# Nanobody substitutions at a β-sheet surface of a bacterial N-acetylglutamate synthase

An arginine flanked by a glutamate and a valine marked the site studied here, a mostly β-strand surface on a bacterial N-acetylglutamate synthase, or possibly one domain of it. The binder was a 125-residue nanobody.

Target sequence: MTFALSYDGRRFCGVSNSETGEVSDQTVFHYFQDGDILRADYAGGDVLRGTMIGLVLPDGGLEFHYQHLNRAREVRIGRCVSRPEILPDGRIRLHESWQWLDGDRQTGTSVVEELPGS

Starting nanobody: QVQLVESGGGVVQPGRSLRLSCAASGSFSSINIMGWYRQAPGKQRELVASIFVPDGFTNYADSVKGRFTISRDNSKNTMYLQMNSLKPEDTAVYYCYANVYYRDSSGRNEVEKYWGQGTQVTVSS

Folding the sequences together gives this model.
């Protein structure tokens, strides 16, 4: 299987989010990839500690579950589909459609964008 | 633009079944999530069921789990909600929604949410 993109070792931050989302521009993500398995850790803003696990699709999109501890010390659980945009400088912007899997199960959208390289 | 067309609502007695349909049409790159929300008078719109289109992962409100089933016909961009064992508290306007992704040759990339017009479901003796 050949993947369009590799997410391994890339860092992202929040750009925008729906009102019911908890990720913000202070939230930083560290993505890792092993074959088609995606994982990530994230924290910042309203998120104390978060993790993601899921799959990289053949077209470079992502499907994953996410879970995090928020500032109110509640565990929140959700699922997301991400669609990649390649920026002119080669960085990735992810257009995300998410839904909480707990509580009232609200849906939302967000954008996260790769941080400039080291 | 995406248009969502619902059908299948009506008036039924408690314990009976209905099947709702939602057809998506228009210009888009891909559909990410489709689903059903409902709104009873005086209440906020709430999720009923949703499906993540790429892999078919489904999600249900606790109040309908085990009674309602969401499904999708990939070839027609049509989603269904089978509603069994209907109860008076299921009475509401049911809205189809879709979350779609656009990628065009101008370099635009965006996710947009779309709603149908709603279809009334009434469960009463």
């Amino acid at each position: 299987m050949t993947f369009a993109l590799s997410y391994d070792g890339r860092r992202f931050c929040g750009v925008s989010n729906s009102e019911t989302g908890e990720v913000s521009d202070q939230t930083v993500f560290h993505y890792f990839q092993d074959g088609d398995i995606l994982r990530a850790d994230y924290a910042g803003g309203d998120v104390l500690r978060g993790t993601m696990i899921g799959l990289v699709l053949p077209d470079g999109g992502l499907e994953f579950h996410y879970q995090h501890l928020n500032r109110a010390r509640e565990v929140r659980i959700g699922r997301c589909v991400s669609r990649p945009e390649i920026l002119p400088d080669g960085r990735i912007r992810l257009h995300e459609s998410w839904q909480w899997l707990d509580g009232d199960r609200q849906t939302g959208t967000s954008v996260v964008e790769e941080l400039p390289g080291s | 633009q995406v248009q969502l067309v619902e059908s299948g609502g009506g008036v039924v007695q408690p314990g009976r079944s209905l099947r709702l349909s939602c057809a998506a049409s228009g210009s888009f790159s891909s559909i990410n999530i489709m689903g059903w929300y409902r709104q009873a008078p005086g209440k906020q719109r709430e999720l009923v069921a949703s499906i993540f289109v790429p892999d078919g992962f489904t999600n249900y409100a606790d109040s309908v789990k085990g009674r309602f089933t969401i499904s999708r016909d990939n070839s027609k961009n049509t989603m269904y909600l089978q509603m069994n064992s209907l109860k008076p508290e299921d009475t509401a306007v049911y809205y189809c929604y879709a979350n779609v992704y656009y990628r065009d040759s101008s370099g635009r990339n965006e996710v947009e949410k779309y709603w149908g017009q709603g279809t009334q479901v009434t469960v009463s003796s």

Nothing was measured in the laboratory; every structure and every outcome was a computed prediction. Residues are numbered sequentially along each chain, not by an antibody scheme.

In the starting model, CDR2 covered the target's R79 and its neighbors, CDR1 lay over the target's V81 and S97, and CDR3 extended toward its H95. Framework residues met the target's R105 and T107. Each variant was built on, and compared with, the best design so far, called the reference.

## The CDR2 tip and the CDR3 base

The first variant, P54H, replaced a CDR2 proline that rested against the target's V81. Predicted binding was improved, and the variant became the reference. H54 only grazed the target's E63, although later models showed a hydrogen bond between them. A potential donor may suit this acidic neighbor better than proline, and the backbone may also have gained useful freedom.

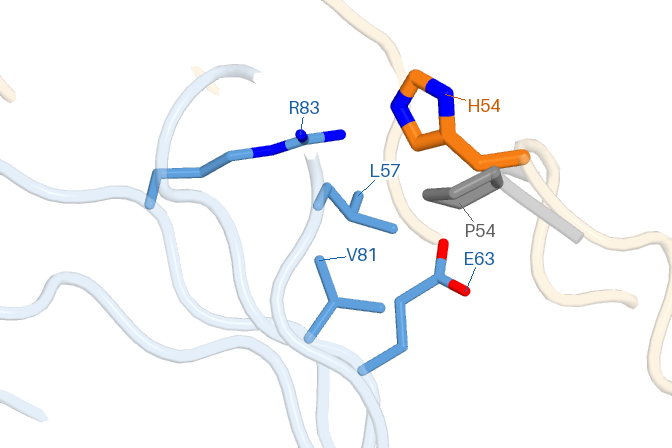
P54H is shown with the old side chain in gray, the new one in orange, and target residues L57, E63, V81 and R83 in blue. Throughout, dashed lines are the polar contacts of just the one model drawn; the text counts only contacts that most of the models share.

K113R changed a CDR3 lysine in light contact with the target's T107 and T109. The substitution was computed to be strongly unfavorable and was dropped. The model could not place the nanobody reliably. Charge was conserved, so the bulkier guanidinium group may have been responsible, but such slight original contacts did not explain so large an effect.

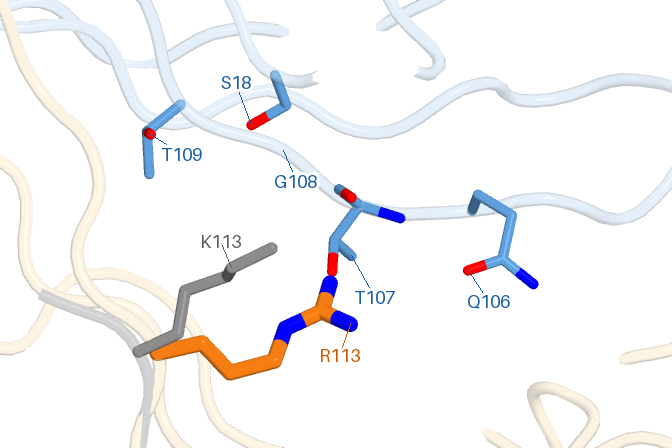
K113R is overlaid on the reference pose near target Q106, T107, G108 and T109.

## The loops facing the target's R79 and S97

I33F and D55Q were introduced together. I33 in CDR1 lay against the target's S97, while D55 in CDR2 formed a salt bridge with the target's R79 close to the like-charged E63. Predicted binding was greatly reduced, and neither substitution was kept. No dependable binding mode emerged. Phenylalanine added bulk and glutamine added length while removing a charge, but their effects could not be separated.

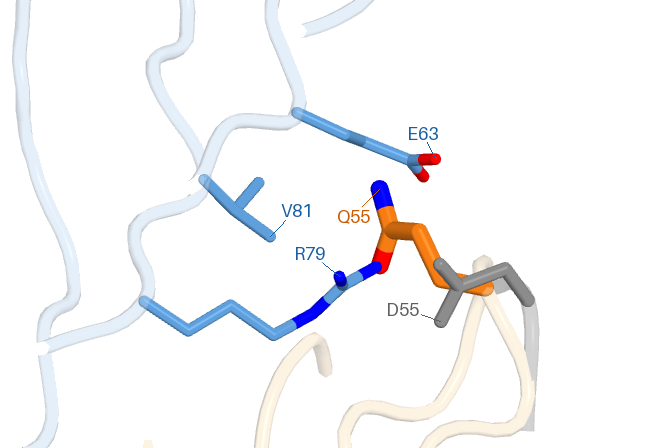
D55Q is overlaid on the reference pose beside target E63, R79 and V81.

The next variant combined S30G with F52L. S30 in CDR1 just reached the target's R83, whereas F52 in CDR2 lay across its R79, C80, V81 and Q99. The pair was computed to be highly unfavorable and was discarded. The position of the nanobody became uncertain. Leucine probably could not cover this patch as a flat ring did, although glycine may also have loosened CDR1.

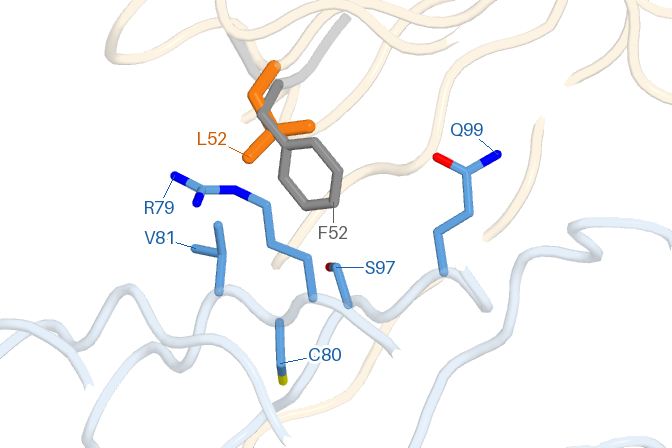
F52L is overlaid on the reference pose with target R79, C80, V81, S97 and Q99.

D55E lengthened the binder's acidic partner for the target's R79 by a methylene group. Predicted binding fell sharply, so aspartate stayed. The complex could not be modelled with confidence. Negative charge alone was evidently insufficient, and the longer side chain may have fitted poorly between the target's R79 and E63.

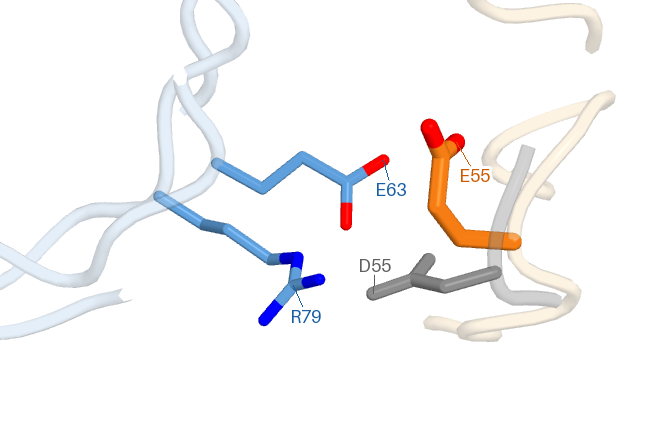
D55E is overlaid on the reference pose next to target E63 and R79.

N99D altered a CDR3 asparagine that, in the reference, leaned against the target's S97. This substitution was computed to be favorable and was carried forward. D99 kept the contact and hydrogen-bonded to S97, and the binder's N59 gained a hydrogen bond to the backbone of the target's W100. A carboxylate of nearly the same shape as the amide plausibly made a better acceptor for the serine hydroxyl.

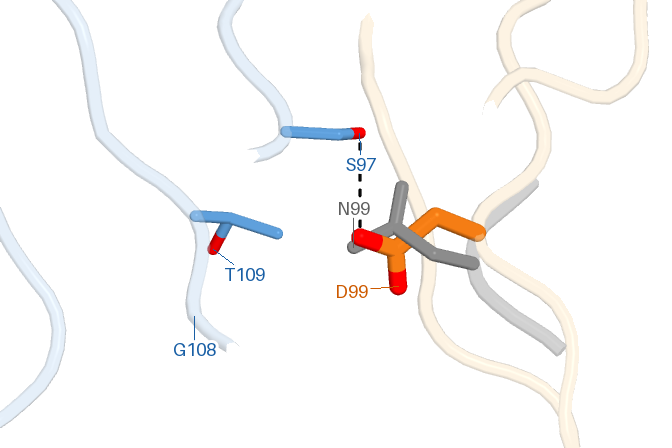
N99D is shown with target S97, G108 and T109.

F52L and F57L together replaced both CDR2 phenylalanines. F52 covered the target's R79–V81 stretch and Q99, and F57 contacted its H65, R79 and L101. A large reduction in predicted binding followed, and the reference stood. No reliable arrangement of the chains was found. The result again suggested that leucine was a poor replacement at position 52, but F52L was never tested alone.

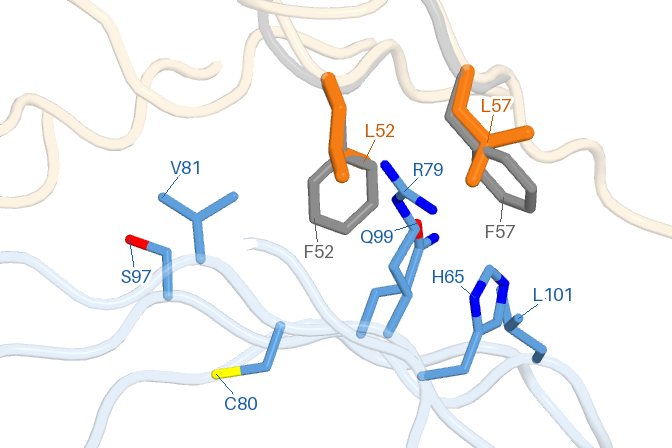
F52L and F57L are overlaid on the reference pose, facing target H65, R79, V81, Q99 and L101.

D55T exchanged the aspartate bridging to the target's R79 for a neutral, β-branched residue. The computed effect was strongly unfavorable, and the substitution was not retained. The model gave no trustworthy placement. Threonine could not form the salt bridge, and its branch may have crowded the site or strained the loop.

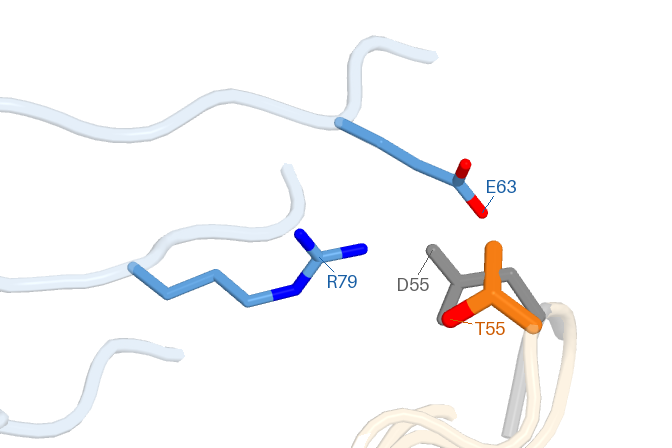
D55T is overlaid on the reference pose beside target E63 and R79.

F52Y added a hydroxyl to the ring that covered the target's R79, C80, V81 and Q99. Predicted binding was much reduced, so phenylalanine remained. Y52 lay against the target's R83 instead of the original patch, which implied a shifted nanobody. The patch probably had no room for a polar group at the ring's tip.

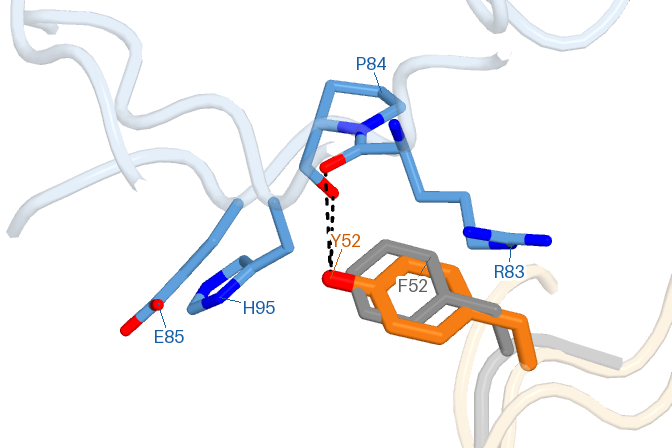
F52Y is shown near target R83, P84, E85 and H95, with the earlier binder laid onto the variant's pose.

I33N put an amide in place of the CDR1 isoleucine contacting the target's S97. It was computed to be very unfavorable and was set aside. N33 hydrogen-bonded to the backbone of the target's P84, and the binder's H54 lost its bond to the target's E63. These changes suggested a displaced interface, perhaps because the original fit depended on a compact nonpolar side chain.

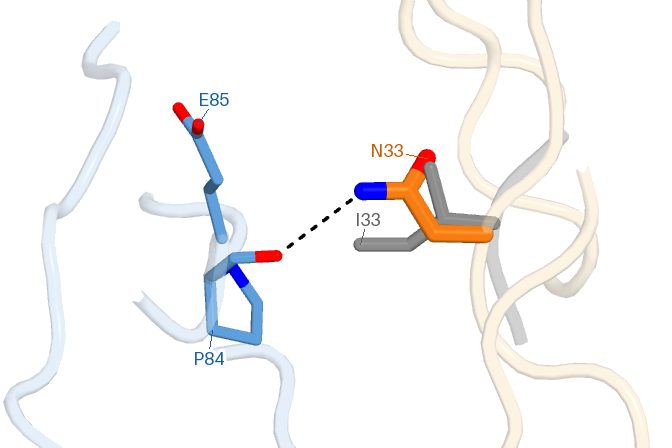
I33N is shown near target P84 and E85, with the earlier binder laid onto the variant's pose.

F52D was paired with R103N. F52 sat on the patch around the target's V81, and R103 in CDR3 brushed the target's P84. Predicted binding dropped steeply, and both substitutions were discarded. The model settled on no credible complex. Exchanging a broad ring for a small charged group was the likelier cause, though a contribution from R103N could not be excluded.

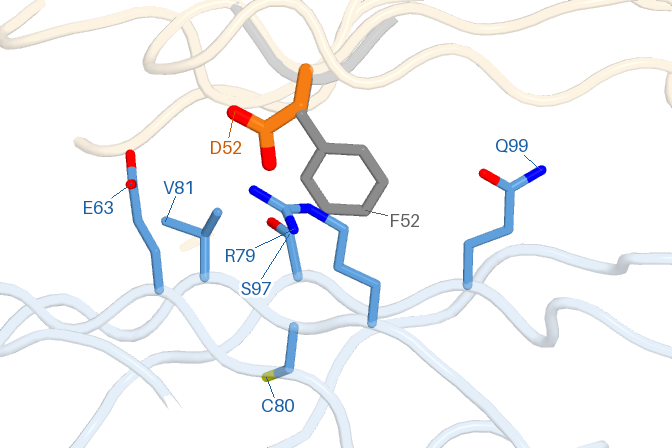
F52D is overlaid on the reference pose among target E63, R79, V81, S97 and Q99.

## Contacts around the target's R83 and H95

N32H replaced a CDR1 asparagine that contacted the target's V81 and S97 and hydrogen-bonded to its R83 and S97. Predicted binding was essentially unchanged, and the reference was kept. H32 retained the bond to S97 and lay against V81, R83 and S97. Added surface contact may have offset the lost bond to R83.

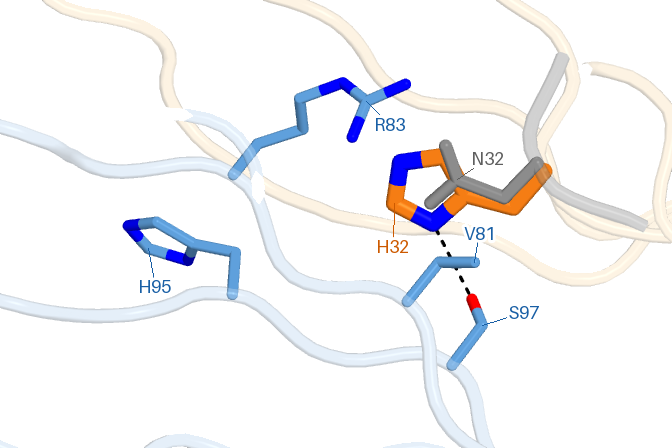
N32H is shown with target V81, R83, H95 and S97.

Another variant joined D55T, at the salt bridge to the target's R79, with V111I, at a CDR3 valine resting on the target's H95. The combination was computed to be strongly unfavorable and was not adopted. T55 hydrogen-bonded to the target's E63 and R79, I111 reached its H95, E96 and T109, and the binder's N59 gained contact with its R105. However, the binder's N32 lost packing against the target's S97, and its Y37 and H54 lost hydrogen bonds to the target's T107 backbone and E63, respectively. New local contacts thus came with losses across the interface. D55T alone had already had a large predicted cost, so the effect of V111I remained unknown.

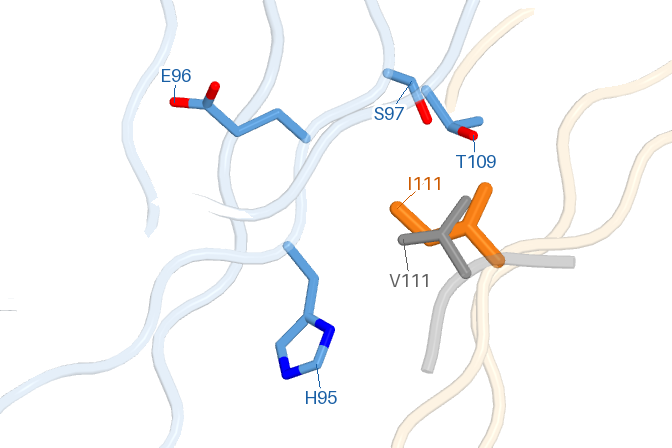
V111I is shown with target H95, E96, S97 and T109.

N32L placed a nonpolar side chain where asparagine had hydrogen-bonded to the target's R83 and S97. Predicted binding improved, and this variant became the reference. L32 nestled against the target's V81, R83 and S97 without those bonds, and the binder's I33 gained contact with the target's W98. Covering the valine and the aliphatic part of the arginine was apparently worth more than the polar interactions.

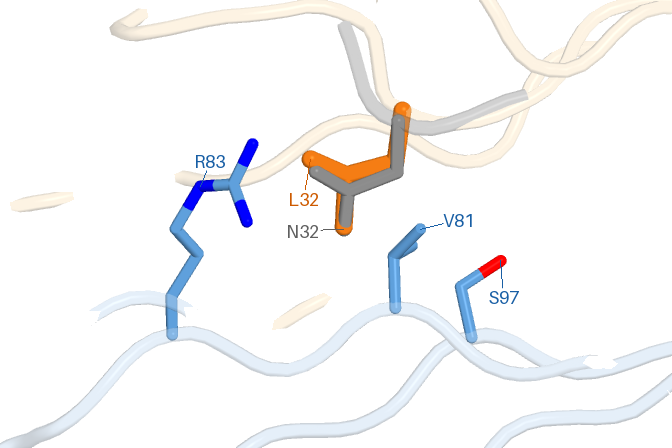
N32L is shown with target V81, R83 and S97.

## The flanks near the target's H65, E85 and E63

F57E introduced an acid in place of the CDR2 ring touching the target's H65, R79 and L101. The computed effect was about neutral, and the substitution was not kept. E57 lay along R79 and formed a salt bridge with it, but no longer contacted H65 or L101. The binder's N59 also lost its interactions with the target's Q99 and W100 backbone. The ion pair seemed to compensate for these losses.

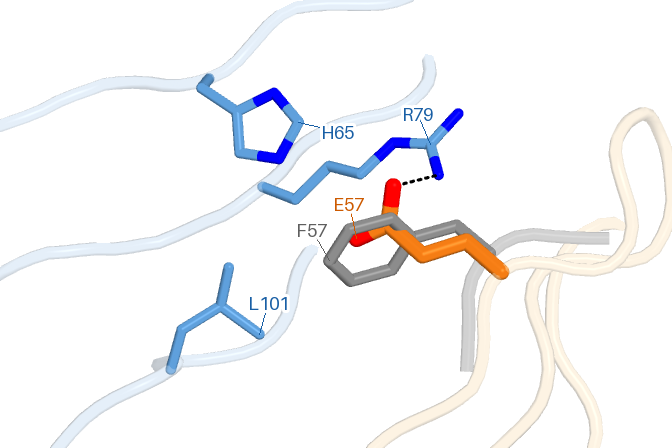
F57E is shown with target H65, R79 and L101.

F57Y added a hydroxyl to the same ring, beside the target's H65, R79 and L101. Predicted binding again stayed about level, leaving the reference in place. Y57 preserved those contacts and hydrogen-bonded to H65. The new bond may only have repaid the cost of removing water from the hydroxyl.

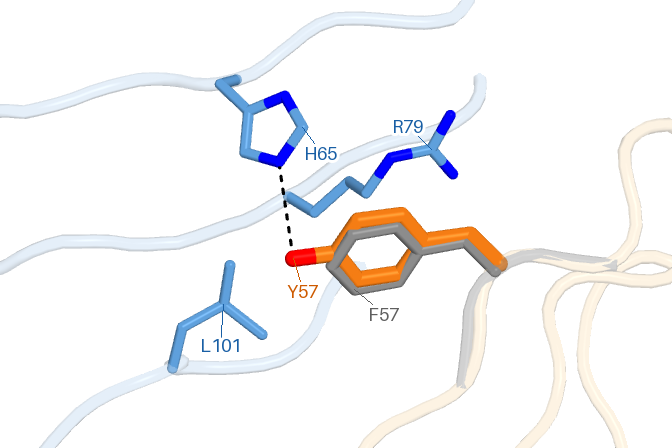
F57Y is shown with target H65, R79 and L101.

Y102F and N109S were combined in CDR3. Y102 had no persistent contact with the target, while N109 lay against its E85 and H95. The pair was computed to be favorable, and both substitutions entered the reference. F102 likewise made no lasting contact. S109 kept the packing and added hydrogen bonds to E85 and H95 through its backbone. A smaller side chain may have let the loop approach more closely, but an indirect effect of F102 was also possible.

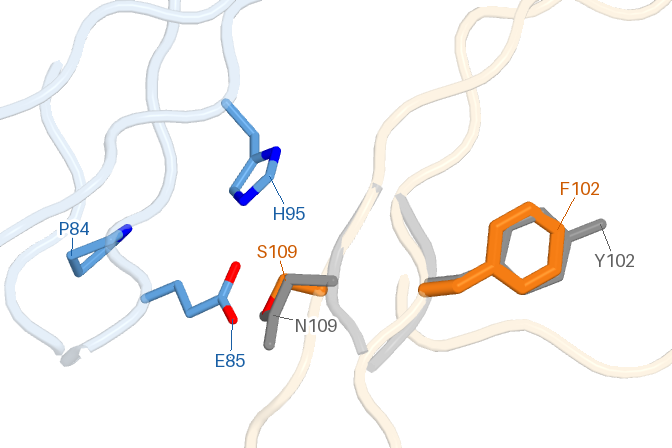
The N109S and Y102F variant is shown near target P84, E85 and H95.

D55S replaced the aspartate that paired with the target's R79, near E63, with a small neutral residue. Predicted binding showed little change, and aspartate was retained. S55 hydrogen-bonded to both target residues, the binder's I33 gained contact with the target's V81, and H54 lost its bond to the target's E63. Relief of repulsion from E63 may have balanced the missing salt bridge. Alongside the glutamine, glutamate and threonine variants, this suggested that a short, unbranched shape mattered more than charge, although those variants were built on earlier references.

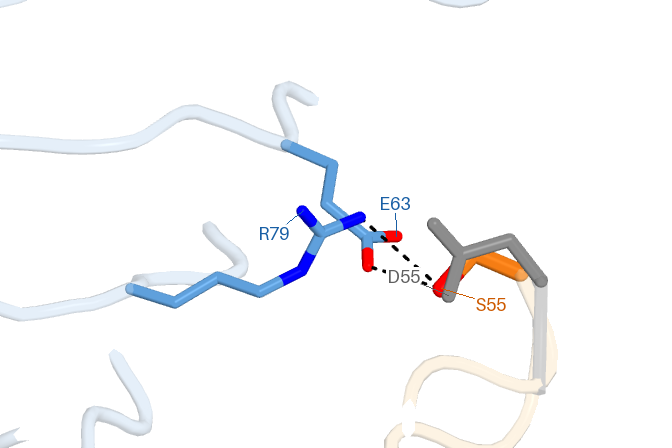
D55S is shown with target E63 and R79.

## The resulting interface

The best design carried N32L, P54H, N99D, Y102F and N109S. Its predicted binding was greatly improved over the start, and its interface was modelled with confidence.

Final nanobody: QVQLVESGGGVVQPGRSLRLSCAASGSFSSILIMGWYRQAPGKQRELVASIFVHDGFTNYADSVKGRFTISRDNSKNTMYLQMNSLKPEDTAVYYCYADVYFRDSSGRSEVEKYWGQGTQVTVSS

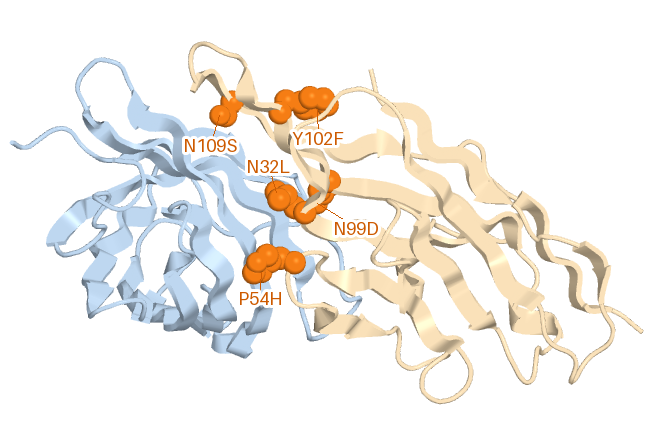
The whole final complex is shown with the target in pale blue, the binder in pale orange, and side chains that differ from the start as orange spheres.

The predictions favored a nonpolar center, with binder F52 over the target's R79–V81 stretch and Q99, L32 against its V81 and R83, and I33 against its S97 and W98. Around this center they favored histidine at binder position 54 facing the target's E63, aspartate or serine at 55 facing its R79, and aspartate at 99 facing its S97. Serine at binder position 109, beside the target's E85 and H95, was favored in combination with F102. Position 57 accepted phenylalanine, tyrosine or glutamate about equally. The binder's Y37, S50, N59 and D62 supplied polar contacts to the target's Q99, R105 and T107, but were never varied.

The predictions argued against replacing F52, even with tyrosine, against asparagine at binder position 33, against longer or β-branched side chains at 55, and against arginine in place of K113, which hydrogen-bonded to the target's T107 in the final model. Overall, close shape matching was favored over simply adding hydrogen bonds.